# Antibody substitutions around a glycine loop of CFK52_01580

A glycine flanked by two others marks the binding site on nucleoid-associated protein CFK52_01580 from *Chloracidobacterium*. It lies in a loop between two strands, beside a helical surface bearing hydrophobic and acidic residues. The binder is an antibody Fv, examined here as a ranked series of variants. All structures and binding effects, however plausible, are computed rather than measured.

Target sequence: MKLPGLDRLPGFERAMEQMQQKQEEMKRALESARCEGASGGGMVRVTVNGLKQVISVKLDPEALSDKEMLEALIVAAVNEAGRRADEATQQQMQQQMSGLLGNLKIPGMS

Starting design: VH: QVQLVQSGAEVKKPGASVKVSCKGSGYTFTDSYIHWVRQAPGQRLEWIGEIYPKSGDTYYNQKFKGRVTLTVDISASTAYMELSSLRSEDTAVYYCARLEDLKKFLRTLGVWGQGTLVTVSS VL: DVVMTQSPLSLPVTPGEPASISCRSSQSLELLKRVIGLNWYLQKPGQSPQLLIYGASNRFSGVPDRFSGSGSGTDFTLKISRVEAEDVGVYYCMQSYYLPPTFGQGTKVEIK

The prefixes H: and L: mark the binder's heavy and light chains, and target residues carry no prefix. Numbering is sequential along each chain. Each trial modifies the running best, initially the starting design, and is compared with it.

## Trial 1: L:S96→G

With L:S96→G in CDR-L3, predicted affinity decreases. The serine only grazes G40 and G41, and glycine keeps a marginal contact with G41. Several CDR-H3 contacts shift, and H:R107 loses its salt bridge with D60. Glycine may loosen CDR-L3 and disturb the neighbouring loop. The substitution is discarded.

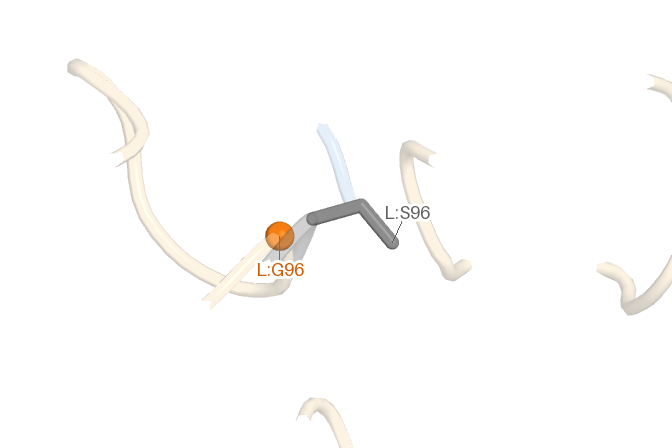
L:S96→G, with the old side chain gray and the new residue orange; target residues, blue in close-ups, are too distant to appear here. Here and below, any dashes link polar atoms that lie close in one sampled model; some don't hold up in repeat predictions, and the text doesn't count them.

## Trial 2: H:F105→L and H:R107→F

Combining H:F105→L and H:R107→F in CDR-H3 makes the modelled interaction much weaker. In the running best, H:F105 rests against M43, A63, D66, M69 and L73. H:R107 lies against G41 and M43, hydrogen-bonds to the G41 backbone and pairs with D60. The variant cannot be placed reliably on the target, and this trial alone cannot apportion the loss. Neither substitution is kept.

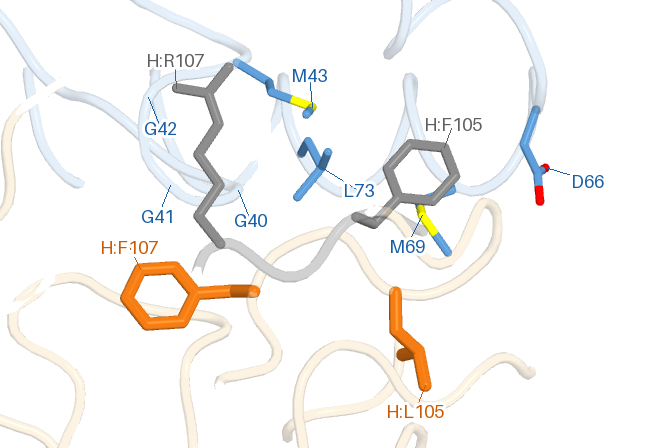
H:F105→L and H:R107→F, shown with G40 to M43, D66, M69 and L73.

## Trial 3: H:K104→S and L:P100→L

When H:K104→S in CDR-H3 accompanies L:P100→L in CDR-L3, computed binding goes down. Both original residues are peripheral, the lysine near E62 and S65 and the proline near R84. The serine's backbone hydrogen-bonds to E62, while the leucine finds no lasting contact. Elsewhere, H:Y59 loses its hold on E36 and R45. Removing the proline may reshape CDR-L3, but the two effects are not separated. The pair is dropped.

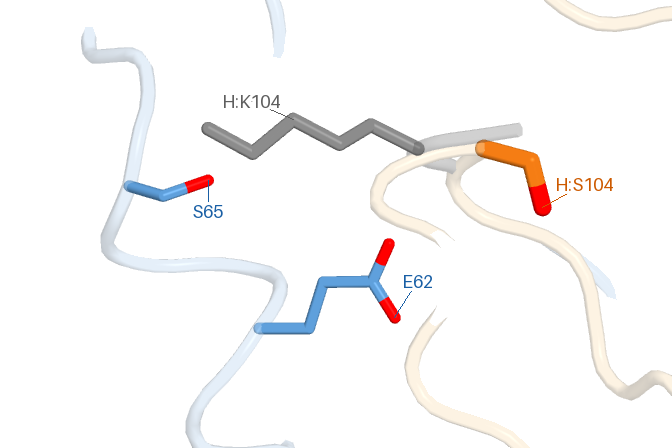
H:K104→S beside E62 and S65.

## Trial 4: L:Y97→W

L:Y97→W in CDR-L3 leaves predicted affinity essentially unchanged. Either aromatic residue contacts G40 and L73 and forms backbone-to-backbone hydrogen bonds with G40 and G41. Such bonds do not require a particular ring, which probably explains the tolerance. Tyrosine stays.

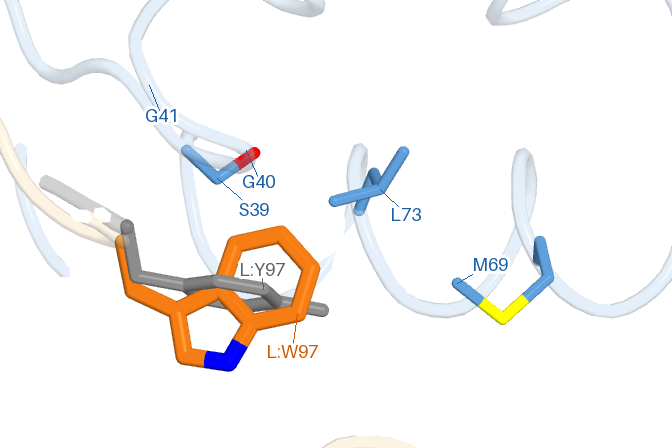
L:Y97→W with S39, G40, G41, M69 and L73.

## Trial 5: H:R107→Y

The predicted effect of H:R107→Y is strongly negative. No dependable bound arrangement emerges, so the tyrosine's contacts are unknown. A rigid, neutral ring plausibly makes a poor replacement for a flexible cation next to the acidic D60 and E62. Arginine is retained.

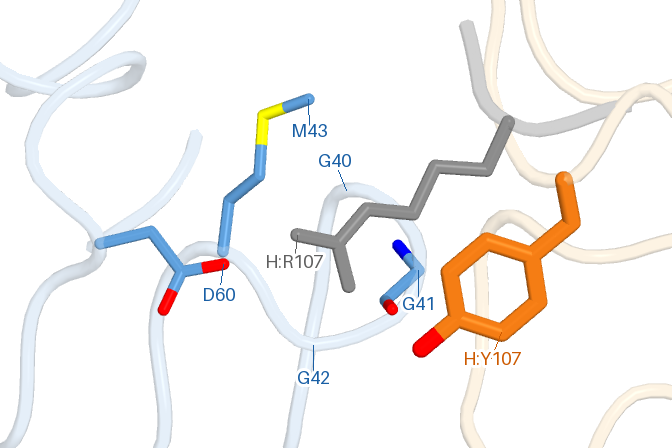
H:R107→Y, laid onto the earlier design's pose, near G40 to M43 and D60.

## Trial 6: H:F105→L

On its own, H:F105→L underperforms in silico by a wide margin. The variant's position on the target is uncertain. Phenylalanine spans the hydrophobic patch of M43, M69 and L73, and the smaller leucine may leave too little of it covered in this design. The starting design remains the running best.

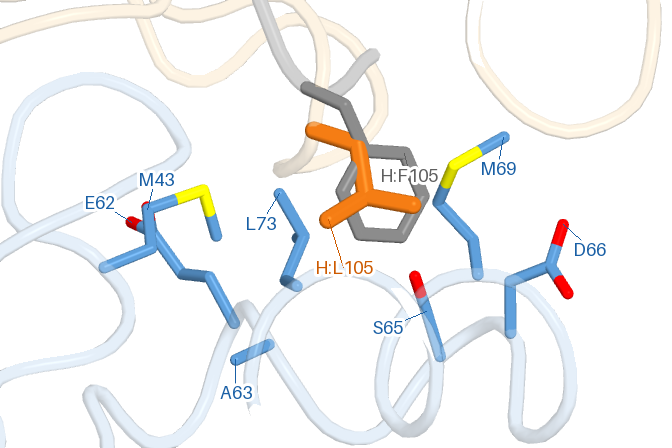
H:F105→L among M43, E62, A63, D66, M69 and L73.

## Trial 7: H:R107→K

Computed binding holds about level with H:R107→K. Lysine gives up arginine's contacts with G41, M43 and D60 but forms a salt bridge with E62. Set beside the tyrosine result, this suggests that a positive charge near these acids matters more than the exact partner. The substitution is not adopted.

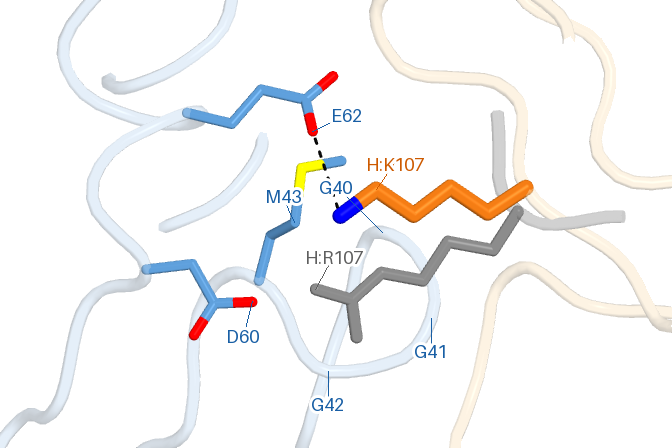
H:R107→K with G40 to M43, D60 and E62.

## Trial 8: L:Y98→L

With L:Y98→L in CDR-L3, predicted affinity increases. Tyrosine only brushes A38 and A76, whereas leucine settles against S39 and E80. The adjacent L:L99 gains a backbone-to-backbone hydrogen bond with A38, although H:Y59 and L:Y97 lose some contacts. The smaller side chain may let the loop fit more closely along the target strand. This variant becomes the running best.

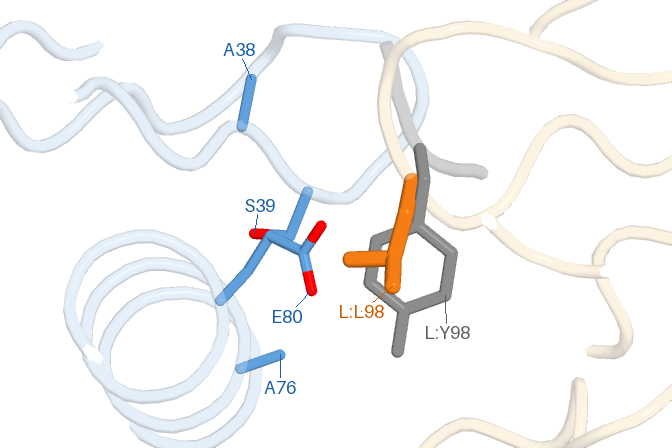
L:Y98→L beside A38, S39, A76 and E80.

## Trial 9: H:Y59→W

H:Y59→W in CDR-H2 has a roughly neutral predicted effect. Tyrosine lies against E36 and A38, while tryptophan hydrogen-bonds to E36 and leans on R45. L:S96 also loses its backbone hydrogen bond with G41. The gains and losses appear to cancel, and tyrosine is kept.

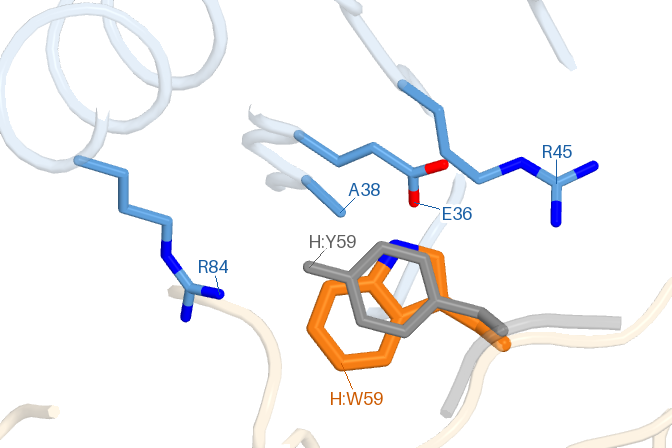
H:Y59→W with E36, A38, R45 and R84.

## Trial 10: L:G37→W

After L:G37→W in CDR-L1, the modelled interaction gets stronger. Glycine makes no persistent target contact, but tryptophan reaches G40, M69 and L73. The indole probably fills space between the glycine loop and the helix, burying enough hydrophobic surface to outweigh the lost contacts of H:F105 with A63 and L:L98 with E80. The substitution joins L:Y98→L in the running best.

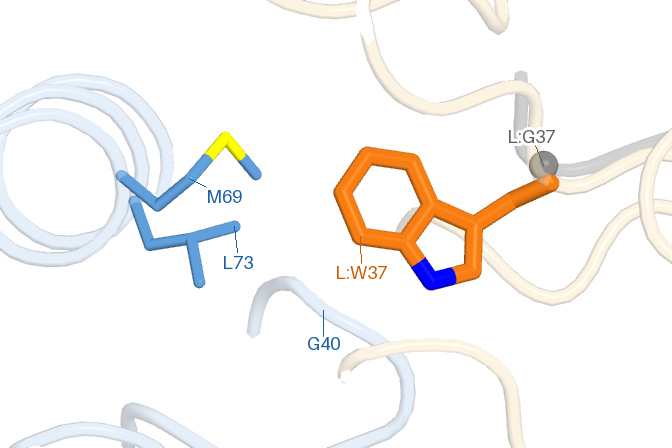
L:G37→W with G40, M69 and L73.

## Trial 11: L:L99→M

L:L99→M in CDR-L3 performs on a par with the running best in silico. Methionine, a hydrophobic residue of similar size, covers A38, G41 and G42 as leucine does, and its backbone still bonds to A38 and R84. Changes elsewhere, including loss of the salt bridge between H:D57 and K58, have little apparent net effect. Methionine is not carried forward.

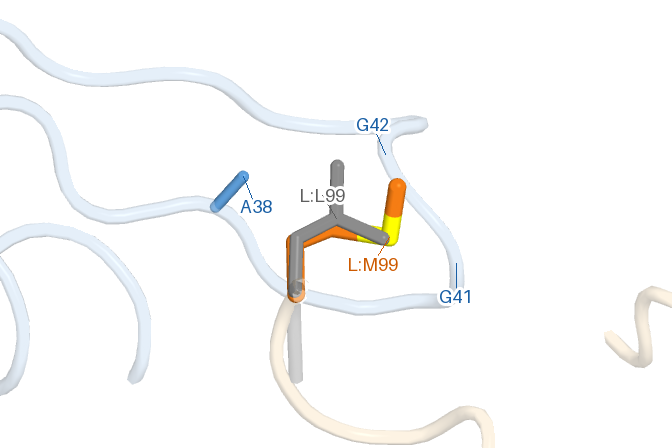
L:L99→M beside A38, G41 and G42.

## Trial 12: H:Y59→K and H:K104→S

With H:Y59→K and H:K104→S together, computed binding goes down sharply. Tyrosine's contacts with E36, A38 and R45 disappear. The new lysine touches G42 and pairs with D60, but sits near the positive R45. H:E50 also approaches the like-charged D60, and H:D57 loses K58. At H:104, faint contacts with S65 and D66 give way to packing against E62. Lost aromatic packing and charge repulsion are plausible causes, though neither substitution is tested alone. Both are rejected.

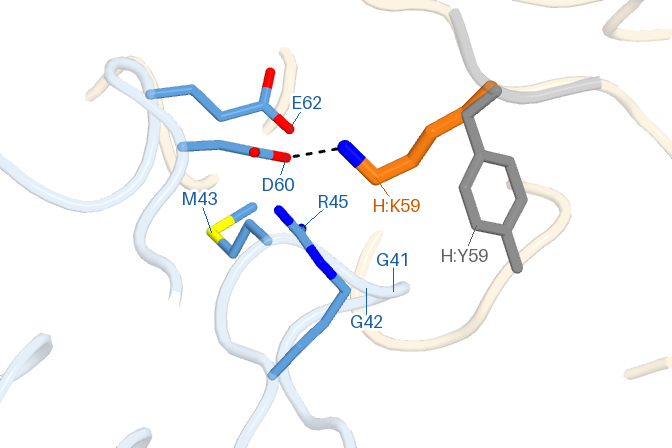
H:Y59→K, with the old binder laid onto the new pose, near G42, R45, D60 and E62.

## Trial 13: L:S96→N and L:L99→F

The CDR-L3 pair L:S96→N and L:L99→F outperforms the running best in silico. Asparagine keeps the backbone hydrogen bond with G41 and adds packing there, while phenylalanine preserves leucine's contacts. H:Y59 now touches G37, and H:R107 bonds to the G42 backbone. The larger side chains may enclose the glycine loop more snugly, but their contributions cannot be separated. Both are carried forward.

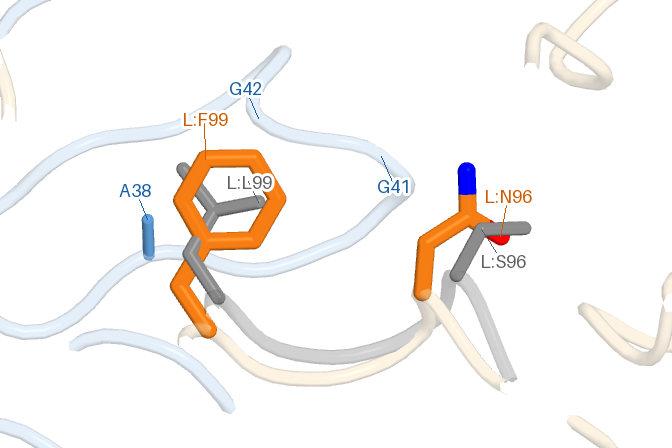
L:S96→N and L:L99→F around A38, G41 and G42.

## Trial 14: H:F105→L

Applied to the current running best, H:F105→L leaves predicted affinity about the same. Leucine retains M43 and M69 but loses the D66 contact and the backbone hydrogen bond to E62. The contrast with trial 6 suggests that the intervening substitutions reduce reliance on this ring, perhaps because L:W37 now covers M69 and L73. Phenylalanine stays.

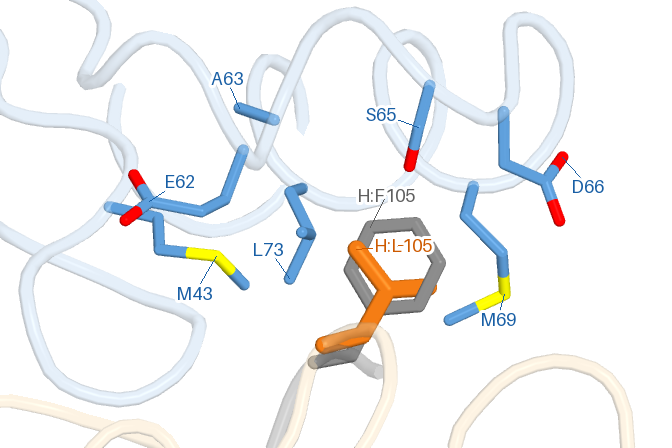
H:F105→L with M43, E62, D66, M69 and L73.

## The final design and what the predictions favor

The overall best is the trial 13 design, carrying L:G37→W, L:S96→N, L:Y98→L and L:L99→F. Its predicted binding is far better than that of the starting design, and its interface is modelled with confidence.

Final design: VH: QVQLVQSGAEVKKPGASVKVSCKGSGYTFTDSYIHWVRQAPGQRLEWIGEIYPKSGDTYYNQKFKGRVTLTVDISASTAYMELSSLRSEDTAVYYCARLEDLKKFLRTLGVWGQGTLVTVSS VL: DVVMTQSPLSLPVTPGEPASISCRSSQSLELLKRVIWLNWYLQKPGQSPQLLIYGASNRFSGVPDRFSGSGSGTDFTLKISRVEAEDVGVYYCMQNYLFPPTFGQGTKVEIK

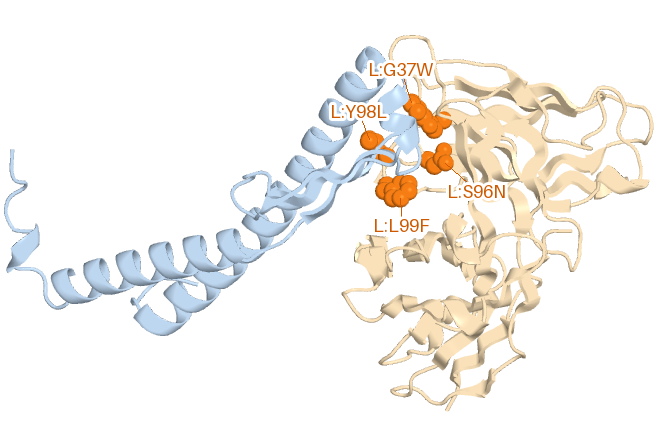
The final complex, with the target pale blue, the binder pale orange and side chains that differ from the start as orange spheres.

The predictions favor a binder that meets A38 and the glycine loop with backbone hydrogen bonds and close packing from CDR-L3. Leucine is preferred to tyrosine at L:98, and asparagine at L:96 is favored together with phenylalanine at L:99. L:97 accepts tyrosine or tryptophan.

On the patch formed by M43, M69 and L73, they favor large hydrophobic side chains, notably L:W37 and H:F105. Around it, they favor arginine or lysine at H:107, facing D60 or E62, and an aromatic residue at H:59, against E36 and R45.

The predictions argue against glycine at L:96, an aromatic ring at H:107, and shrinking H:F105 without the light-chain substitutions. They also disfavor H:K104→S combined with either L:P100→L or H:Y59→K.